# Fitting a nanobody to a DUF3846 domain-containing protein

A histidine, whose ring can both stack and hydrogen-bond, sits beside a phenylalanine on a helix of the target, a DUF3846 domain-containing protein from Gammaproteobacteria. The surrounding site mixes leucines and valines with asparagines and charged side chains, and the binder facing it is a 121-residue nanobody. All structures and binding effects described here come from computer prediction, not laboratory measurement.

Target sequence: MSVAIKFEIKGTPTTGYVLFKTYEEIGYNKLASFQQLVGGLIEPVAYIDGAVLLMNENALNDGLLAWRVPPELERIVPEHFRVNGHKVLCGPVILVADDGEDYHGFKTVELAENALK

Starting nanobody: QVQLVESGGGVVQPGRSLRLSCAASGFTDNILAMGWYRQAPGKQRELVARIWIGEGGTNYADSVKGRFTISRDNSKNTMYLQMNSLKPEDTAVYYCAANVVLEGGPVYTYWGQGTQVTVSS

Numbering runs sequentially along each chain and follows no antibody scheme. The nanobody begins with all three binding loops engaged: CDR1 hydrogen-bonds to target N84, CDR2 reaches target E43, L60, H80 and F81, and CDR3 runs along the target's stretch from L60 to A66. Each round makes its swaps in the working design, the best nanobody up to that point.

## Round 1: N30Q and R50K

The predicted affinity of the N30Q and R50K variant comes out behind that of the working design. In CDR1, N30 hydrogen-bonds to target N84, while R50 in CDR2 forms a salt bridge with target E43. The variant cannot be placed reliably on the target, so its contacts are unknown. Both swaps keep the chemical class but alter the reach, which may matter for polar pairings. Neither is kept.

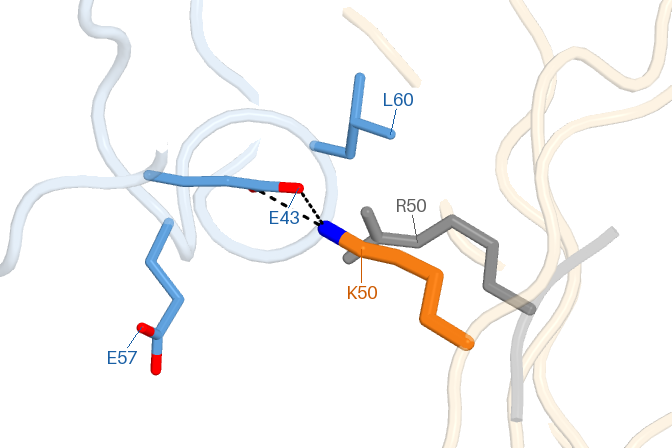
R50K near target E43, E57 and L60, with the old side chain in gray, the new one in orange and target residues in blue. The close-ups each come from a single predicted structure, whose polar contacts are dashed; the text goes by what most predictions agree on, which may be fewer bonds.

## Round 2: L32F and V107L

With L32F and V107L, the modelled interaction is undermined. L32 in CDR1 only grazes target L60, F81 and V83, whereas V107 in CDR3 rests against target L60 and C90 and pairs its backbone with target L64. Both replacements are still hydrophobic but larger. Crowding is plausible, though no dependable pose emerges to confirm it, and the pair is dropped.

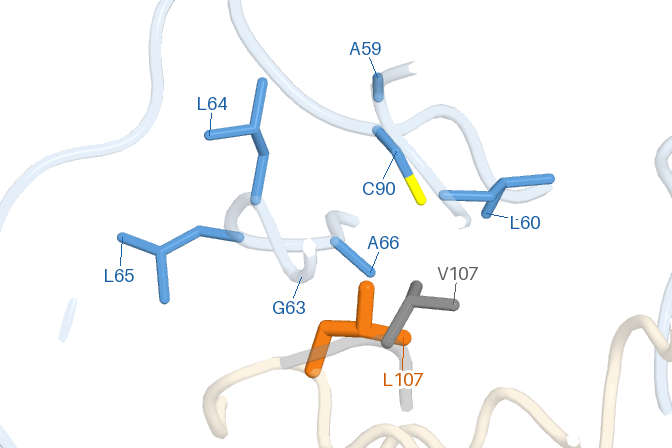
V107L among target L60, L64, A66 and C90.

## Round 3: W52L and G57F

The predicted effect of W52L and G57F is weaker binding. Both lie in CDR2, where W52 spreads over target L60, H80 and F81, and G57 just brushes target H80. Leucine lacks a flat aromatic face to lay against those rings, while phenylalanine adds bulk where there was no side chain. With the variant's position uncertain, either could be responsible. The working design stays.

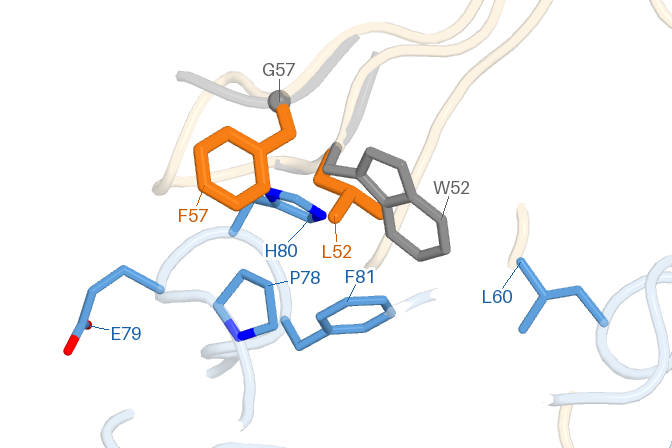
W52L and G57F, overlaid on the earlier pose, beside target L60, H80 and F81.

## Round 4: W52S, G54W and T109N

Against the target, W52S, G54W and T109N are expected to make a worse binder. Serine gives up the broad surface of W52, and tryptophan arrives where G54 in CDR2 skims target E79, H80 and R82. The CDR3 swap also puts at risk the hydrogen bond from T109 to target N61. No trustworthy complex is available to separate these effects, and all three swaps are discarded.

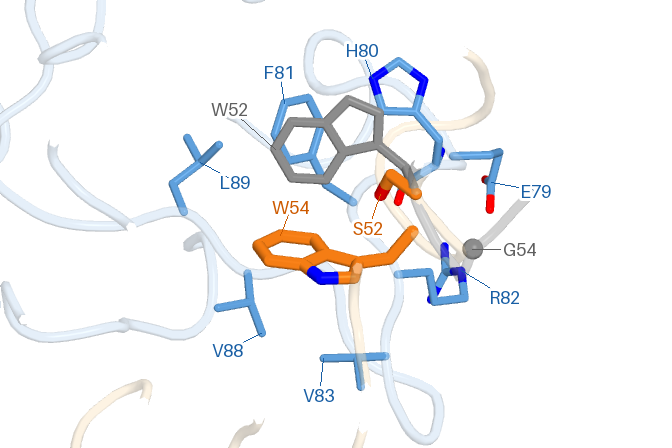
G54W and W52S, superimposed on the earlier pose, near target E79, H80, F81 and R82.

## Round 5: G54H and N59D

For G54H and N59D, the computed verdict is detrimental. These CDR2 positions have only glancing contacts, G54 around target H80 and N59 at target E43. Histidine may be too large for the space, and aspartate may be repelled by the glutamate. Both ideas are inferences, since the variant has no settled placement. It is set aside.

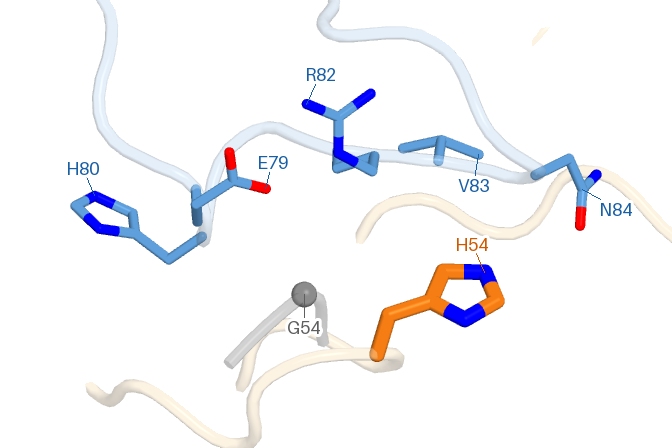
G54H beside target E79, H80 and R82.

## Round 6: W52K and G57I

Set against the working design, the W52K and G57I variant trails in predicted affinity. Lysine puts a flexible, charged chain where tryptophan covers target L60, H80 and F81, and burying an unpaired charge is generally costly. Isoleucine also restricts a backbone that glycine leaves free. The new contacts cannot be read with confidence, and neither swap is retained.

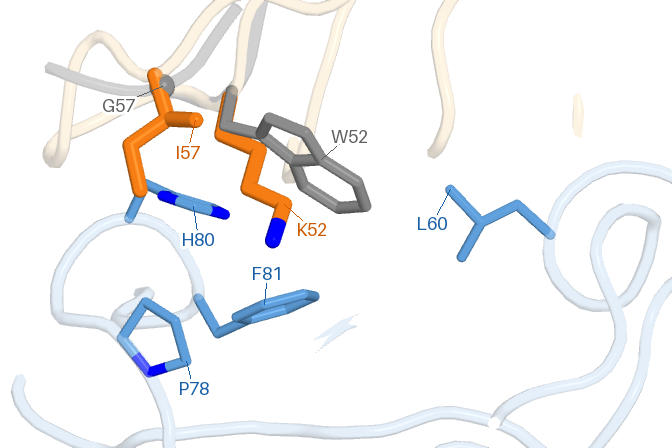
W52K and G57I, laid over the earlier pose, with target L60, H80 and F81.

## Round 7: N30L and P106F

N30L and P106F are predicted to undermine the interaction. Leucine's side chain cannot reproduce the hydrogen bond from N30 to target N84. In CDR3, P106 leans on target L65, and phenylalanine would keep its hydrophobic character while releasing its grip on the backbone. Either loss might explain why no clear binding arrangement appears. The working design is unchanged.

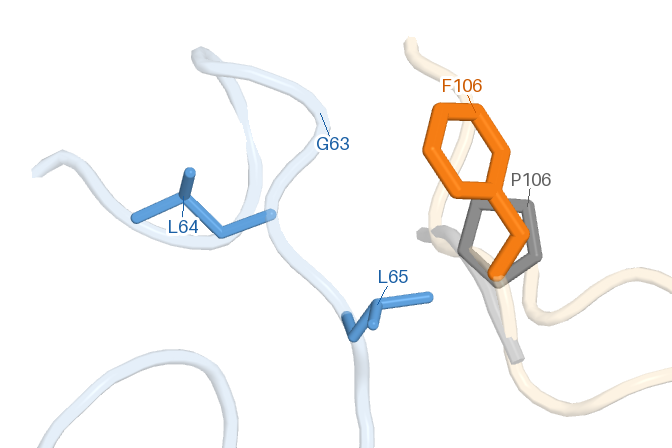
P106F next to target G63, L64 and L65.

## Round 8: G104A and P106Q

The expected effect of G104A and P106Q is that binding gets weaker. The backbone of G104 in CDR3 hydrogen-bonds to target Y17, and P106 lies against target L65. Glycine permits unusual backbone angles and proline restricts them, so replacing both may reshape the loop. The variant's structure is too uncertain to show this, and it is not adopted.

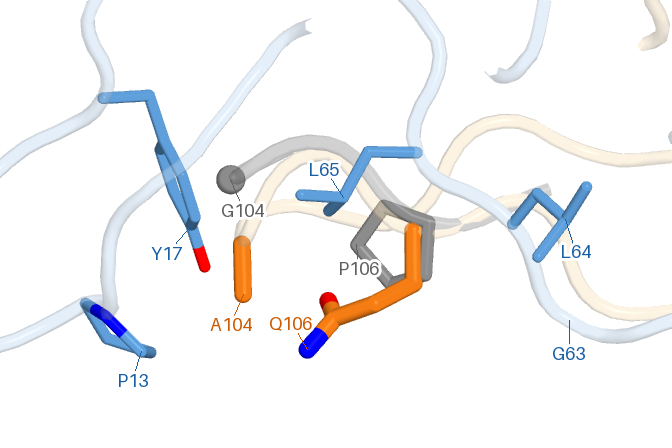
P106Q and G104A near target Y17, L64 and L65.

## Round 9: N30D and V101L

N30D and V101L make for a worse binder in the prediction. Aspartate removes the donor group from the side chain that hydrogen-bonds to target N84, and leucine lengthens the CDR3 residue resting on target A66. Without a credible pose, the cause remains open. The starting sequence continues as the working design.

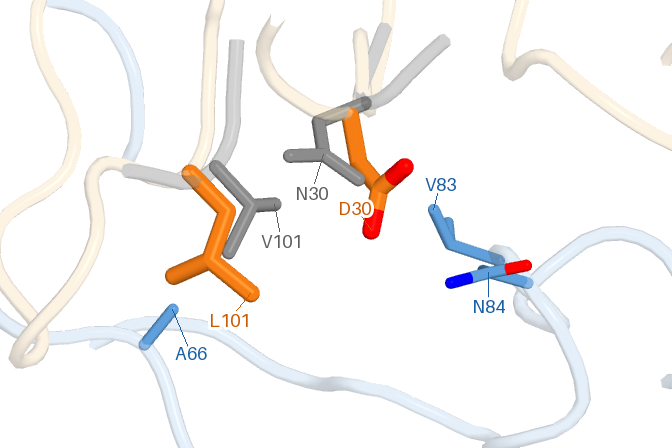
N30D and V101L with target A66, V83 and N84.

## Round 10: G54A and G57P

The computed verdict on G54A and G57P is beneficial. Where the glycines hardly reach target H80, both A54 and P57 now press against it. These compact side chains plausibly fill space around the ring and stiffen CDR2, though their contributions cannot be separated.

Elsewhere, L32 settles onto target L60, E103 meets target R68, and V101 shifts from target A66 to V83. The hydrogen bonds from G104 to target Y17 and from T109 to target N61 disappear, so a design can advance while losing polar contacts. Both swaps enter the working design.

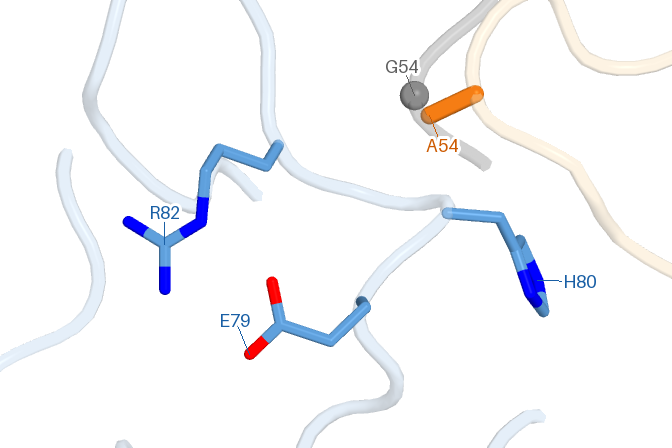
G54A beside target E79, H80 and R82.

## Round 11: N99H and G105P

In modelled affinity, the N99H and G105P variant falls behind the working design. Within CDR3, H99 still touches target L60 but lacks the asparagine's hydrogen bond to target N61. P105 keeps the backbone bond with target A66 and adds packing against target Y17 and L65, while L32 loses its hold on target L60. The losses may outweigh the added packing. Neither swap is carried forward.

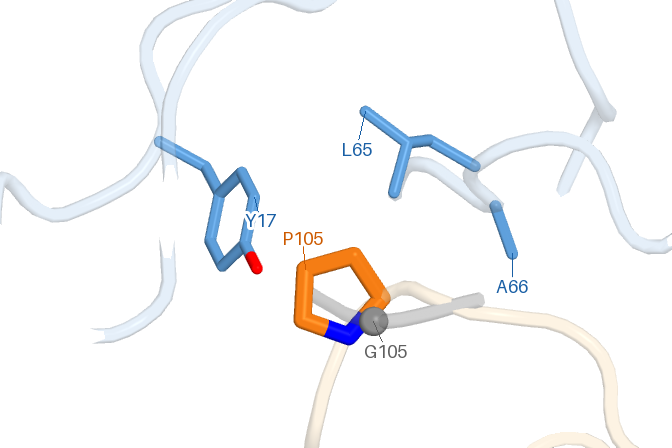
G105P among target Y17, L65 and A66.

## Round 12: R50Y, W52R and E55D

With R50Y, W52R and E55D, the predicted interaction is severely undermined. Tyrosine cannot supply the charge that R50 offers target E43, and arginine replaces the aromatic ring covering target L60, H80 and F81. E55 has only a faint contact with target H80. No reliable pose results, but it seems that having a charge and a ring in CDR2 is not enough when their places are exchanged. The variant is dropped.

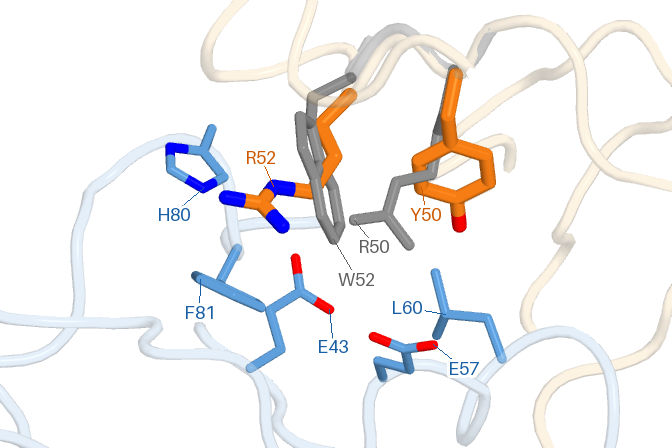
W52R and R50Y, overlaid on the earlier pose, near target E43, L60, H80 and F81.

## Round 13: L32W and G56R

L32W and G56R are expected to make binding much weaker. L32 now nestles against target L60 and F81, where tryptophan may be too large, a reading consistent with the phenylalanine of round 2. Arginine also brings bulk and charge to a CDR2 glycine at the fringe of target H80. The variant's placement is unresolved, so blame cannot be assigned. The working design stands.

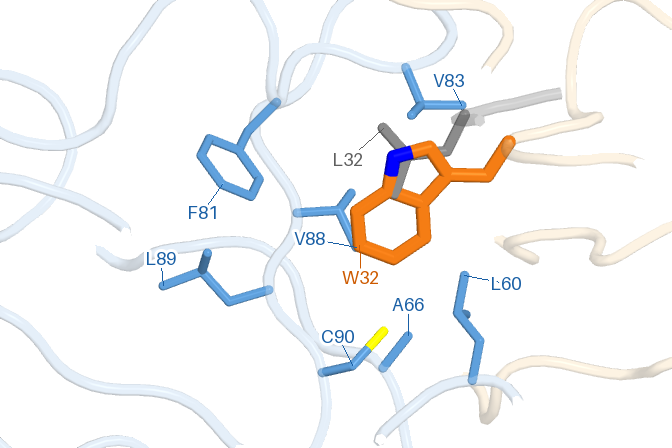
L32W among target L60, F81, V83 and V88.

## Round 14: W52Y, E55G and G105R

Against the target, W52Y, E55G and G105R make for a far better predicted binder. Y52 keeps an aromatic face on target H80 and F81 but gives up target L60. G55 still only grazes target H80, and R105 preserves the backbone bond with target A66. Meanwhile L32 gains packing on target V83, and N99 loses its hydrogen bond to target N61.

These modest shifts do not explain so large a gain. A smaller ring may fit better, or the more positive net charge may help, but no swap is isolated. All three join the working design.

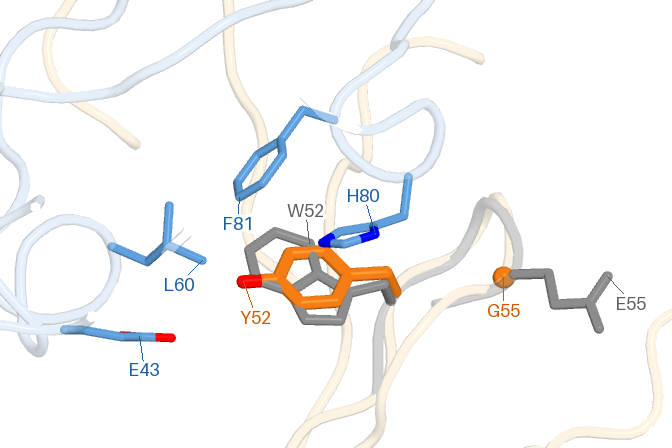
W52Y and E55G with target E43, L60, H80 and F81.

## Round 15: T28I and A33V

For T28I and A33V, the prediction returns a favorable verdict. In CDR1, position 28 has no consistent contact before or after, whereas V33 sits against target L60, which alanine scarcely reaches. N99 regains its hydrogen bond to target N61, although framework residue Y37 loses its packing there. Better coverage of the target leucine is the visible explanation, but an indirect contribution from I28 is possible. Both swaps are kept.

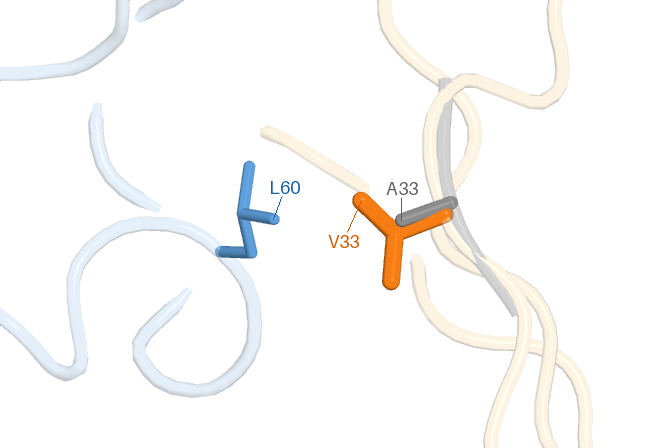
A33V beside target L60.

## Round 16: G55N and G104M

The computed affinity of the G55N and G104M variant comes out below the working design's. N55 loses the faint contact with target H80. M104 retains the backbone bond that G104 by now makes with target A66, and adds packing on target I9 and Y17. The contacts do not account for the decline; perhaps one loop needs its glycine's flexibility. Both glycines stay.

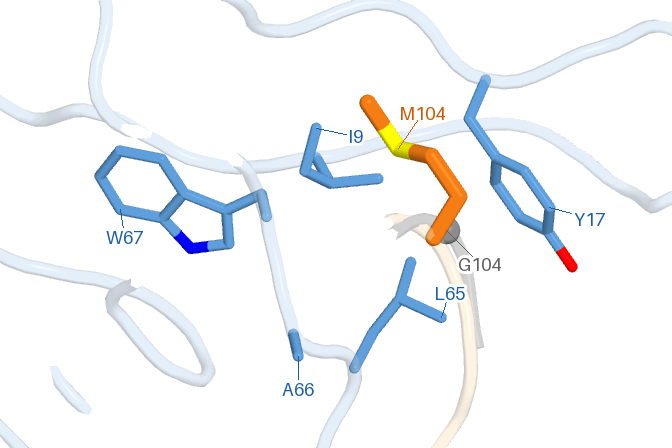
G104M near target I9, Y17 and A66.

## Round 17: I31P, R50P and V107K

Owing to I31P, R50P and V107K, the modelled interaction is badly weakened. I31 in CDR1 only skims target V83, but R50 supplies the salt bridge to target E43, and V107 fits against target L60, G63 and C90. The variant has no convincing pose. Losing the bridge, burying a lysine or distorting the backbone with prolines could each contribute, and none of the swaps is retained.

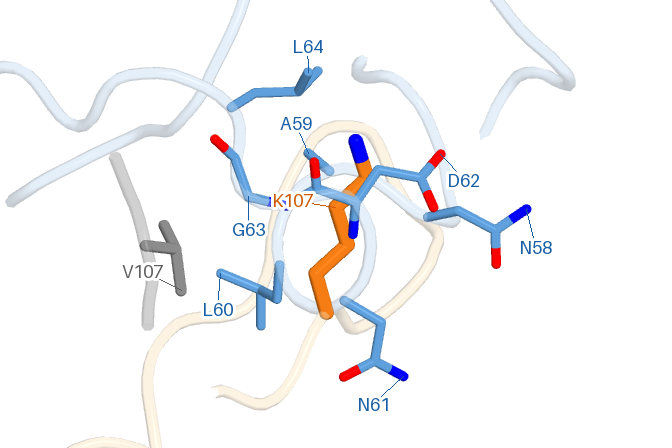
V107K, superimposed on the earlier pose, among target A59, L60, G63 and L64.

## Round 18: D29N and A54S

With D29N and A54S, predicted binding gets neither appreciably stronger nor weaker. Position 29 in CDR1 remains at the margin of target V83 and N84. S54 trades alanine's packing on target H80 for a hydrogen bond to the backbone of target R82, possibly an even exchange. The working design keeps D29 and A54.

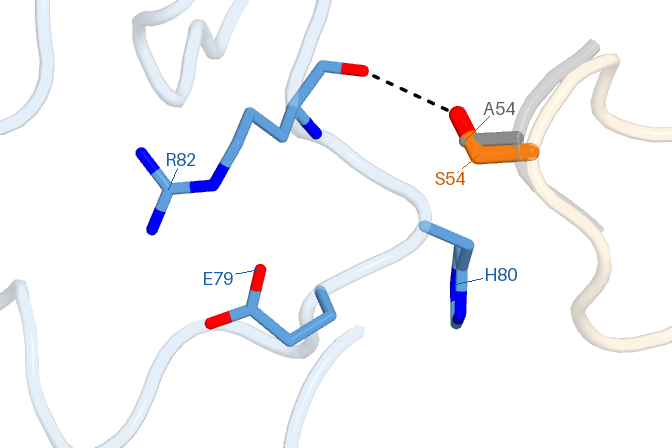
A54S beside target E79, H80 and R82.

## The resulting design

The best design overall carries T28I, A33V, W52Y, G54A, E55G, G57P and G105R. It is predicted to bind far better than the start, and its interface is modelled with confidence.

Final nanobody: QVQLVESGGGVVQPGRSLRLSCAASGFIDNILVMGWYRQAPGKQRELVARIYIAGGPTNYADSVKGRFTISRDNSKNTMYLQMNSLKPEDTAVYYCAANVVLEGRPVYTYWGQGTQVTVSS

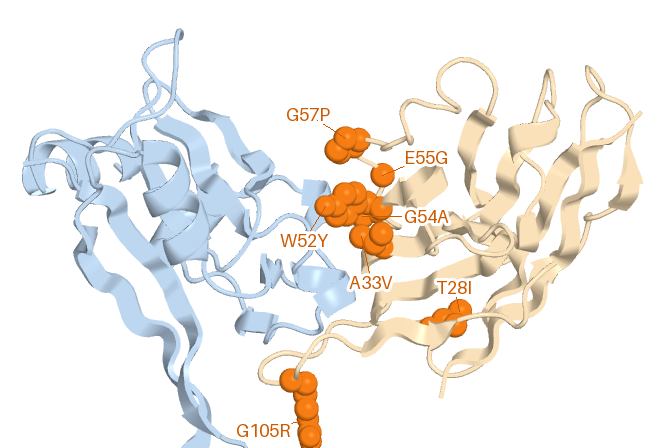
The whole final complex, with the target in pale blue, the binder in pale orange and side chains that differ from the start as orange spheres.

## What this target wants from a binder

Around target H80 and F81, the predictions favor an aromatic residue at binder position 52, with tyrosine in the best design. They also favor compact neighbors: alanine or serine at 54 and proline at 57. Around target L60, they favor moderately sized hydrophobic side chains, supplied by binder L32, V33 and V107. Binder V101 extends the packing to target V83 and V88, and P106 covers target L65.

The favored polar pattern pairs binder R50 with target E43, and binder Y37 and N99 with target N61. CDR3 also holds on through its backbone, with G104 and R105 bonding to target A66 and V107 to target L64.

Because every swap is made alongside others, the cautions are provisional. The predictions disfavor variants that replace binder R50, remove the ring at 52, put large rings at 32 or 54, enlarge or charge 107, or replace N30, G104 or P106. Extra contact alone does not guarantee a better prediction, and the favored designs fill small gaps while preserving the salt bridge and the backbone pairing.